# Fitting a helical minibinder to ribosomal protein uS8

An exposed beta sheet poses an awkward chemical problem: its small nonpolar side chains lie among long, charged ones, and a binder has to accommodate both while competing with water. The sheet here belonged to small ribosomal subunit protein uS8 from an Elusimicrobiota bacterium, and the binder had 75 residues. All structures were computed, so every effect on binding is a prediction, not a measurement.

Target sequence: MDTISDMLTRIRNAVQAKKEVVEIPSSRMKKEIARVLKEEGYIANFKIFEDGKAGTLKILLRYTREKEPAITRIERVSKPSRRIYRSYQEADGGAQELGTVILSTSKGIVTSRQAKTLKVGGEILAKVW

Starting binder: GKEEFEKYIDSLSIEELYILLRVLARAVDPGYVEEVVYPGMTREELIRNLRVLYALFGAEEVEYIIEEDYLAEIR

Here is the predicted structure of the unmutated complex.
């Protein structure tokens, strides 16, 4: 099972339905992905709620005053059955491209821009527009 | 419940709505307060943001925050 793909699907479905909050079973990696999404302006905020287990990650989705979502598109790239690794030079989807590439690196979950600054490569988890 | 929350916020003044929103937003994250609380908000804007935070926290957590933090702040 691909739990990152599940997270992204829940976000995509919630955005399509114009929901304000989406709930996702929490994990360290999902929390870090949410942090990156918040830092890049794609979500308004997130918080972990205790549920007697690993916790529930609740994400506050971001919409414009015209009710258009900040996340236009979100895609899983690397999957457990076919992982995709790139160097920091290769991971960049172009400095001028709209959107954000999220990587898992030895320095943590980062964007491709951060990976370039840190000079680390990693697994390309997702792309967000 | 949600209906009870709606009646409660309908009974509040604009100033009381500002304080409640600030308290709830701070409970999410201190930095979030500046994003959702600003001068000149209409009653409609205040209530809209309160509903979003109610959806995030749920009835039990909101009641706790009101009793422990909000009421203490408006005294």
């Amino acid at each position: 099972m691909d739990t990152i793909s599940d997270m992204l699907t829940r976000i995509r479905n919630a955005v399509q339905a114009k929901k304000e909050v989406v709930e996702i079973p929490s994990s360290r990696m999902k929390k870090e992905i949410a942090r990156v999404l918040k830092e890049e302006g794609y979500i308004a905020n997130f918080k972990i709620f205790e549920d007697g287990k690993a916790g529930t990650l609740k994400i506050l989705l971001r919409y414009t005053r015209e009710k258009e979502p900040a996340i236009t598109r979100i895609e899983r790239v690397s999957k457990p059955s076919r992982r995709i690794y790139r160097s920091y030079q290769e991971a960049d989807g172009g400095a001028q491209e709209l959107g954000t590439v999220i990587l898992s690196t030895s320095k943590g979950i980062v964007t491709s821009r951060q990976a370039k600054t840190l000079k680390v490569g990693g697994e390309i988890l997702a792309k967000v527009w | 419940g949600k209906e009870e929350f709606e009646k409660y916020i309908d009974s509040l003044s604009i100033e009381e709505l500002y304080i409640l929103l600030r308290v709830l937003a701070r409970a999410v994250d201190p930095g979030y307060v500046e994003e959702v609380v600003y001068p000149g908000m209409t009653r409609e804007e205040l209530i809209r943001n309160l509903r979003v935070l109610y959806a995030l926290f749920g009835a039990e957590e909101v009641e706790y925050i009101i009793e422990e933090d909000y009421l203490a702040e408006i005294r």

In the starting model, binder helix 4 laid Val52, Leu56 and Phe57 across target Glu20, Val21, Lys47, Phe49, Lys58 and Leu60. Binder Val28 and Tyr32 covered the area around target Asn45, while binder Asp29 and Glu35 formed salt bridges with target Lys38 and Arg62, respectively. A script chose the edits, always applying them to the best design so far.

## Round 1: L56F

With L56F, in helix 4, the binder was predicted to bind much more tightly. Leucine had touched target Val21, Phe49, Lys58 and Leu60; phenylalanine lay against Asn45, Phe46, Lys47, Lys58, Ile59 and Leu60. The pose shifted, bringing binder Val28 onto target Ala44 and Leu60 with a backbone hydrogen bond to Asn45, while binder Ala27 lost its hydrogen bond to target Lys47. The flat ring probably suited the sheet better than a branched chain. The edit was kept.

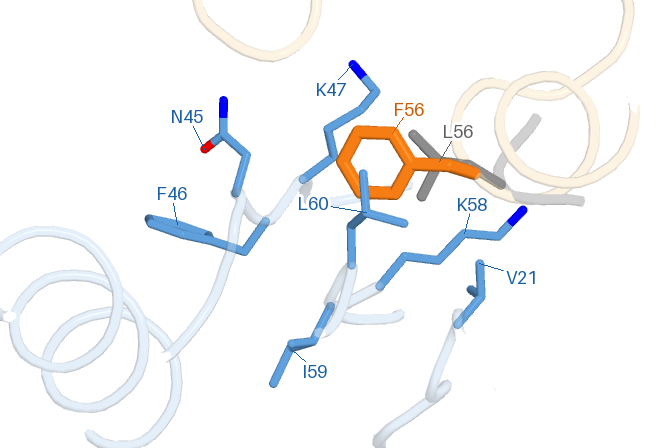
L56F, with the old side chain in gray, the new one in orange and target residues, including Asn45, Lys47 and Leu60, in blue. Here and below, any dashes link polar atoms that lie close in one sampled model; a bond that most other predictions lack is treated as absent in the text.

## Round 2: V28L+F56V

V28L+F56V was predicted to bind far more weakly and was dropped. Both original residues had rested on target Leu60, and the variant had no reliable placement. Valine may have left a hollow, or leucine may have crowded helix 2 against the target; the two effects could not be separated.

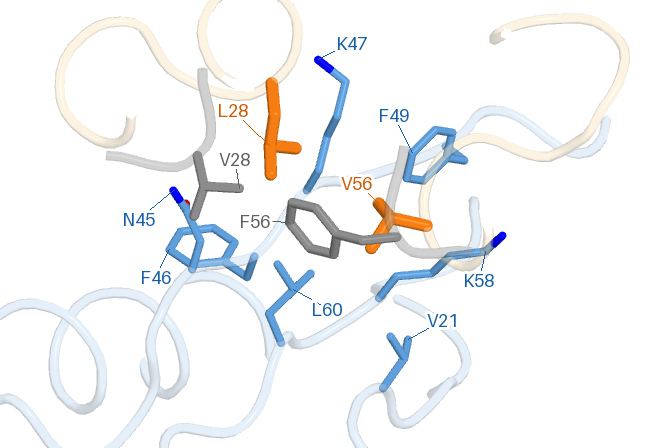
F56V and V28L, with target residues including Asn45, Lys47 and Leu60.

## Round 3: Y38W+A55I

Y38W+A55I left predicted binding about the same, and neither edit was kept. In a binder loop, tryptophan leaned on target Arg65 as tyrosine had. In helix 4, isoleucine retained the backbone hydrogen bond to target Lys58 and also reached Val21, but the added contact brought the pair no clear benefit.

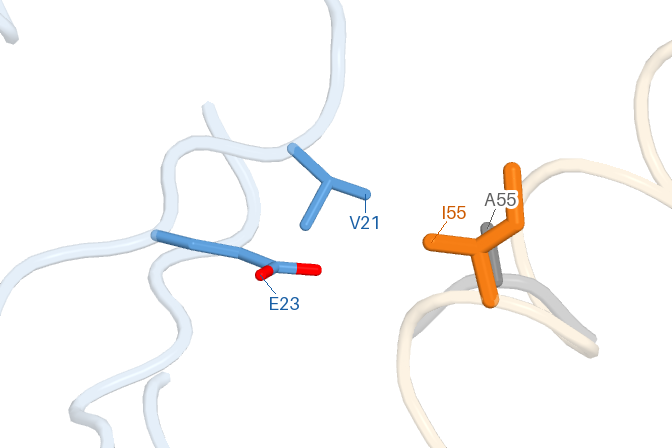
A55I beside target Val21 and Glu23.

## Round 4: E34V+R48E

The prediction barely moved for E34V+R48E, which was set aside. Binder Glu34 had only grazed target Arg65, and valine found no lasting partner. Binder Arg48 had bridged to target Glu20 while sitting near the positive Lys67; glutamate lost the bridge and put like charges together at Glu20. Water may have screened these charges, or arginine's attraction and repulsion may have roughly cancelled.

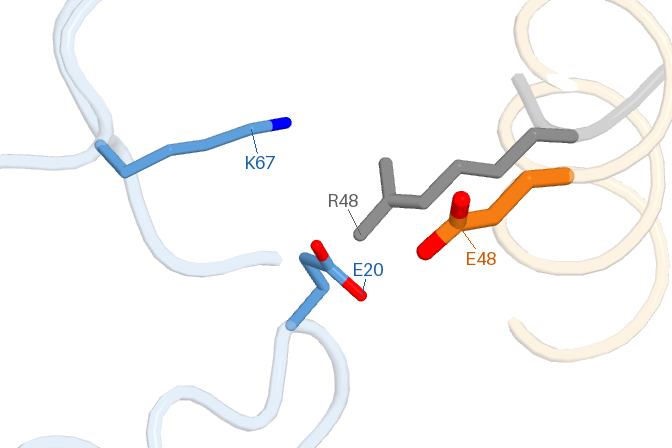
R48E with target Glu20 and Lys67.

## Round 5: E34P+A55F

E34P+A55F was predicted to bind more tightly and became the best design so far. Binder Phe55 preserved alanine's backbone hydrogen bond to target Lys58 and extended over Val21 and Glu23. Proline, in helix 3, skimmed target Arg65 much as glutamate had. Extra surface buried under the ring is a plausible explanation, although proline could have helped by stiffening the backbone.

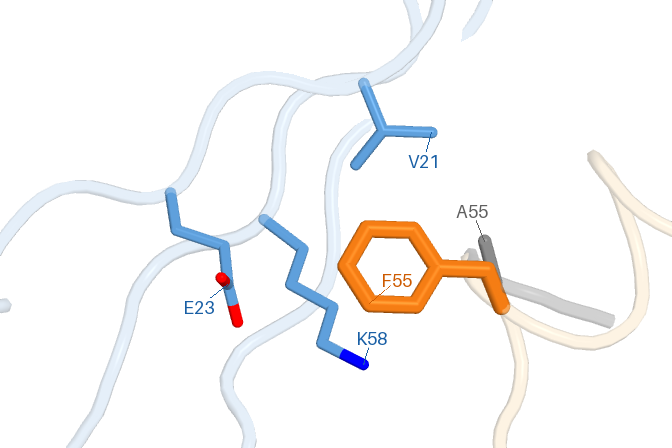
A55F with target Val21, Glu23 and Lys58.

## Round 6: R48N

R48N made no appreciable difference to predicted binding, so arginine stayed. Asparagine gave up the salt bridge from helix 4 to target Glu20 and formed nothing steady in its place. Together with round 4, this suggested that the bridge contributed little, as is common for ion pairs exposed to water.

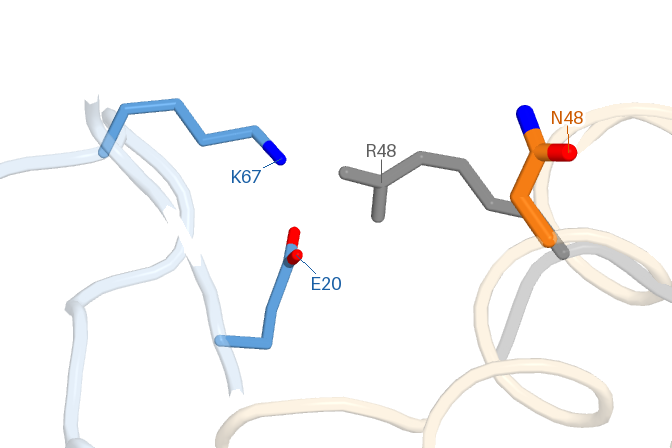
R48N near target Glu20 and Lys67.

## Round 7: Y32F+L53E

The Y32F+L53E variant was predicted to bind much more weakly and was discarded. Binder Tyr32 had covered target Ala44 and Leu60, and binder Leu53 had just brushed Leu60; afterward, no dependable complex emerged. Placing a carboxylate beside this nonpolar patch, or within the binder's own packing, was probably costly, but loss of the tyrosine hydroxyl could also have mattered.

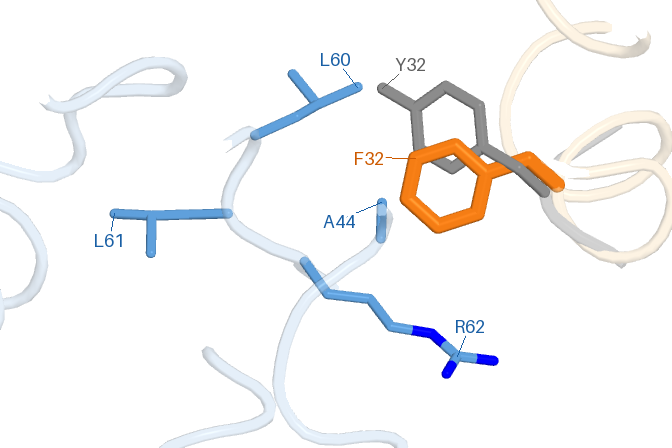
Y32F, overlaid on the earlier design's pose, with target Ala44, Leu60, Leu61 and Arg62.

## Round 8: Y8L+V52T

Predicted binding held level with Y8L+V52T, and the pair was not carried forward. Binder position 8, in helix 1, had no persistent target contact either way. Binder Thr52 sat against target Glu20 as valine had, presumably because the two branched side chains are nearly the same shape.

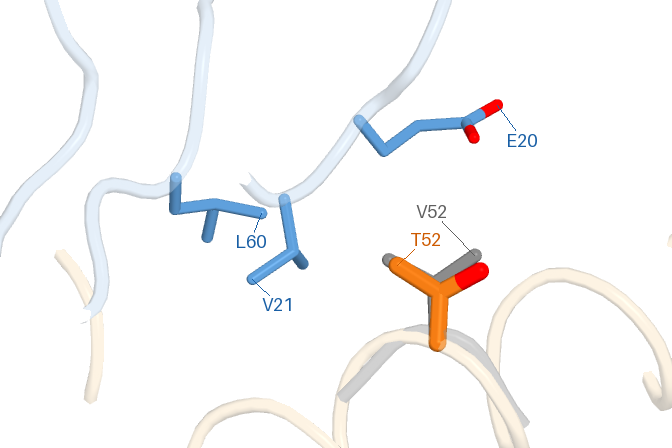
V52T among target Glu20, Val21 and Leu60.

## Round 9: E35D+L71K

After E35D+L71K, the binder was predicted to bind more tightly, and both edits were kept. Aspartate in helix 3 maintained the salt bridge to target Arg62 without glutamate's additional packing. Binder position 71, in helix 5, made no steady target contact before or after. The contacts did not explain the gain. A shorter acid may lose less freedom on pairing, or lysine may have suited the binder's surface.

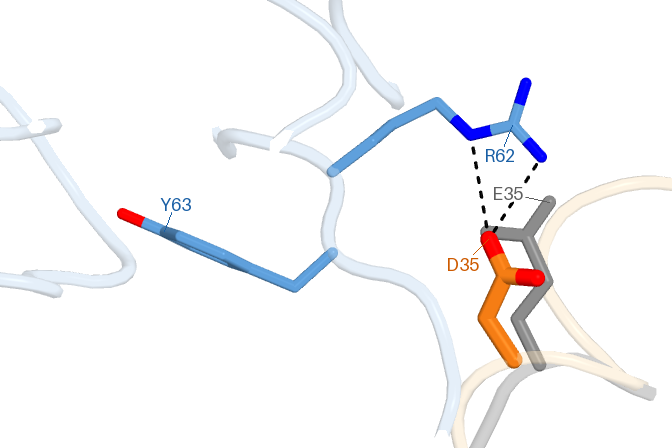
E35D with target Arg62 and Tyr63.

## Round 10: D35E+F55A

D35E+F55A, restoring two starting residues, was predicted to bind more weakly and was rejected. Binder Glu35 still paired with target Arg62. Binder Ala55 held the backbone hydrogen bond to target Lys58 but no longer reached Val21 or Glu23, and binder Phe57 came off target Lys47. This fitted a useful role for the ring at 55, though the longer acid may have shared responsibility.

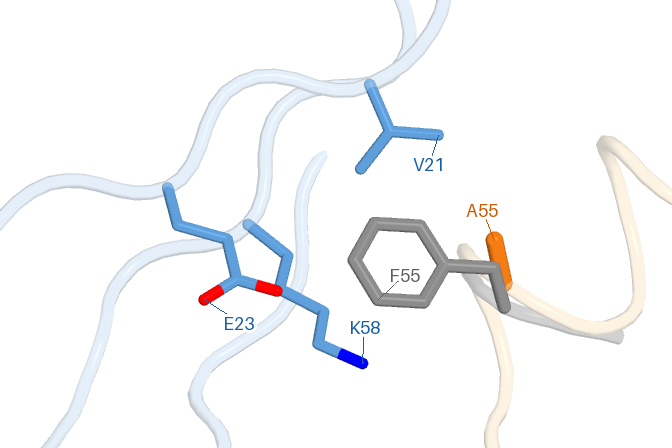
F55A beside target Val21, Glu23 and Lys58.

## Round 11: E61S

With E61S, predicted binding was essentially unchanged, and the edit was passed over. Glutamate in helix 5 had formed a salt bridge with target Lys47, which serine scarcely reached. Here was another ion pair that seemed dispensable.

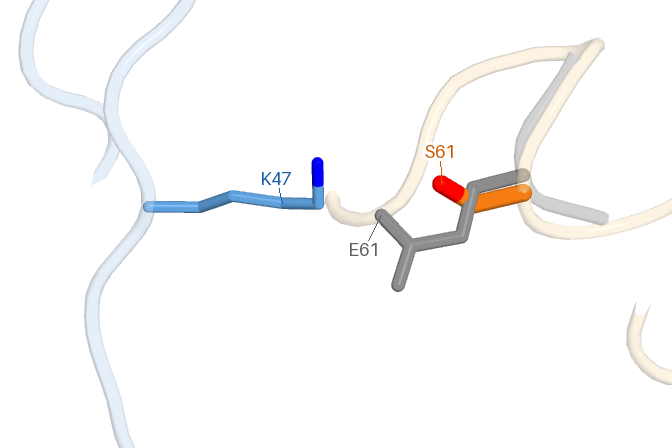
E61S next to target Lys47.

## Round 12: F57L

F57L was predicted to bind about as tightly as the best design so far, which stayed in place. The ring in helix 4 had rested on target Lys47; with leucine there was a backbone hydrogen bond to that residue instead, and binder Phe56 picked up target Ile59. An aromatic side chain was apparently optional at 57.

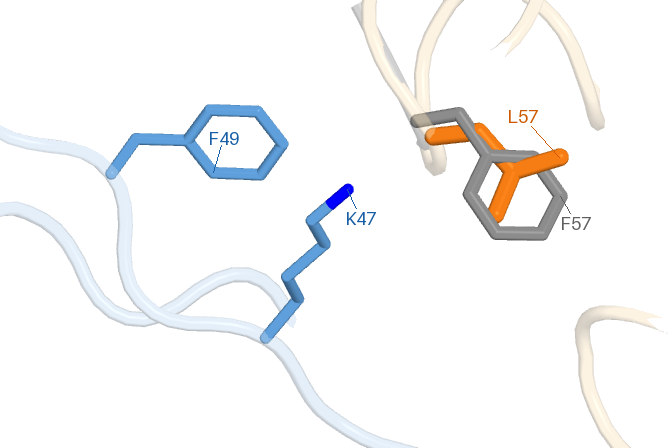
F57L with target Lys47 and Phe49.

## Round 13: L53M+F56E

L53M+F56E was predicted to bind far more weakly and went no further. The model could not settle on a pose. Binder Leu53 had made only glancing contact with target Leu60, whereas Phe56 had spanned the target strands carrying Asn45 and Leu60. Glutamate likely could not replace that nonpolar cover, even with target lysines nearby, though methionine's part was not isolated.

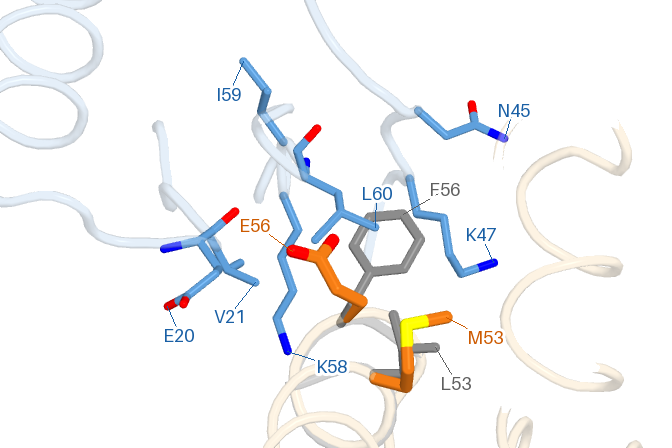
F56E and L53M, overlaid on the earlier design's pose, with target residues including Lys47, Lys58 and Leu60.

## Round 14: F56L

On its own, F56L gave a binder predicted to bind much more weakly, so phenylalanine remained. The ring's contacts with target Asn45, Phe46, Lys47, Lys58 and Leu60 gave way to an uncertain placement. This mirrored round 1 and suggested that size and flatness mattered beyond simple hydrophobicity.

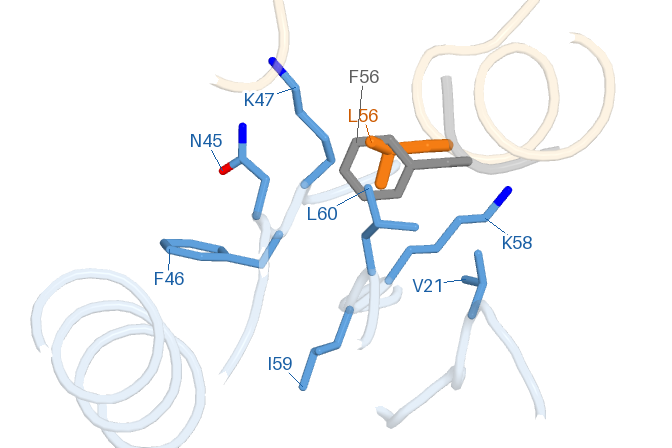
F56L among target residues including Asn45, Phe46, Lys58 and Leu60.

## Round 15: V52K

V52K was predicted to bind far more weakly and was not adopted. Valine in helix 4 had touched target Glu20; lysine kept that contact, added a salt bridge to it and reached Leu60. Meanwhile, binder Phe55 lost contact with target Glu23. The long, charged chain may have been expensive to dehydrate beside Leu60 and may have disturbed the neighboring ring, outweighing the new ion pair.

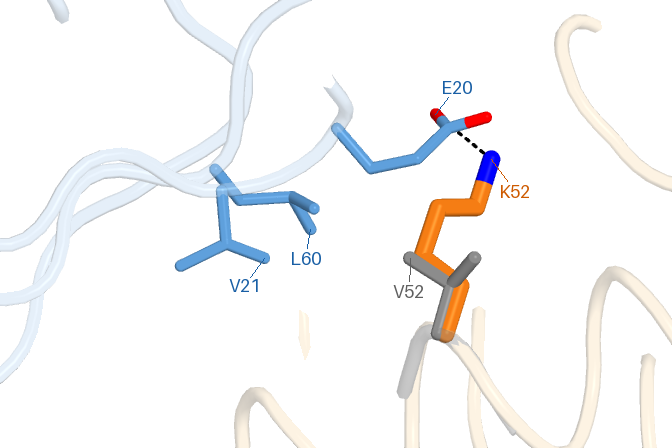
V52K with target Glu20, Val21 and Leu60.

## Round 16: Y38A+E61G

Y38A+E61G had little effect on predicted binding and was left behind. Binder Tyr38 had lain against target Arg65, and binder Glu61 had paired with target Lys47. Neither small replacement held a contact, implying that both interactions were secondary.

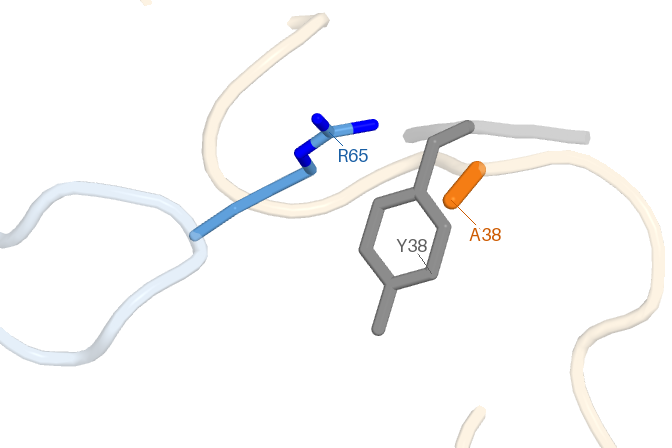
Y38A beside target Arg65.

## Round 17: V28K+D35E

Carrying V28K+D35E, the binder was predicted to bind much more weakly, and the edits were dropped. Binder Val28 had fitted against target Ala44 and Leu60, and Asp35 had bridged to target Arg62; the variant yielded no trustworthy pose. Because earlier designs had docked with Glu35, a bulky charge on the nonpolar patch was the likelier cause, though it was not tested alone.

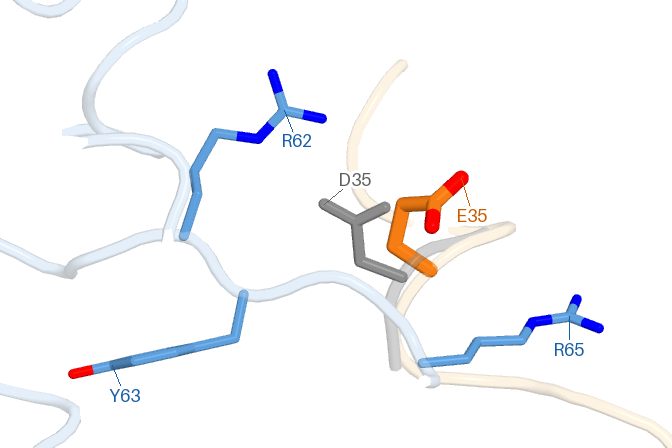
D35E, overlaid on the earlier design's pose, with target Arg62, Tyr63 and Arg65.

## Round 18: F56V+E61A

F56V+E61A was predicted to bind far more weakly and was discarded. Both original side chains had engaged target Lys47, and no convincing arrangement formed without them. Binder position 61 had tolerated serine and glycine, so suspicion fell on valine being too small to cover the sheet.

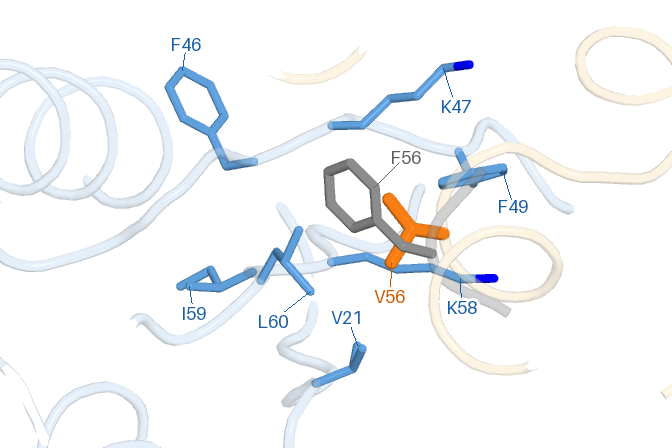
F56V with target residues including Phe46, Lys47, Lys58 and Leu60.

## Round 19: F57P

With F57P, the design was predicted to bind much more weakly, and the edit was rejected. Phenylalanine had leaned on target Lys47, while the proline variant could not be placed reliably. Since leucine had been tolerated, the trouble probably lay in the backbone: proline lacks an amide hydrogen and could have distorted helix 4 right beside binder Phe56.

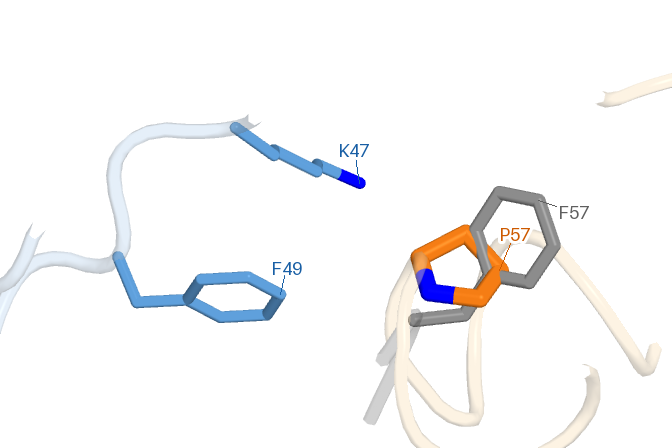
F57P near target Lys47 and Phe49.

## The best design and what the target wants

The best design overall came from round 9 and carried L56F+E34P+A55F+E35D+L71K. It was predicted to bind much more tightly than the start, with a confidently modeled interface.

Final binder: GKEEFEKYIDSLSIEELYILLRVLARAVDPGYVPDVVYPGMTREELIRNLRVLYFFFGAEEVEYIIEEDYKAEIR

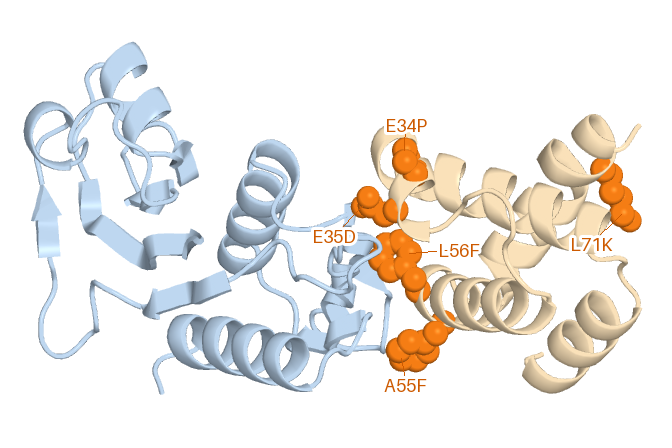
The final complex, with the target in pale blue, the binder in pale orange and side chains that differ from the start as orange spheres.

Above all, the predictions favored phenylalanine at binder position 56, lying across target Asn45, Phe46, Lys47, Lys58 and Leu60. Around it, they favored compact Val28 and aromatic Tyr32 over target Ala44 and Leu60, Phe55 over target Val21 and Glu23, and Asp35 paired with target Arg62, although the evidence for these came from paired edits. Binder position 52 accepted small, uncharged valine or threonine, and 57 accepted phenylalanine or leucine. The separate contributions of binder Pro34 and Lys71 remained unknown.

The predictions disfavored smaller or acidic residues at binder position 56, lysine at 52, proline at 57 and, less certainly, charges at 28 or 53. Contacts from binder positions 38, 48 and 61 could be lost at little cost. Despite the site's many charges, the models mostly rewarded well-shaped nonpolar cover of the sheet, presented by an intact helix.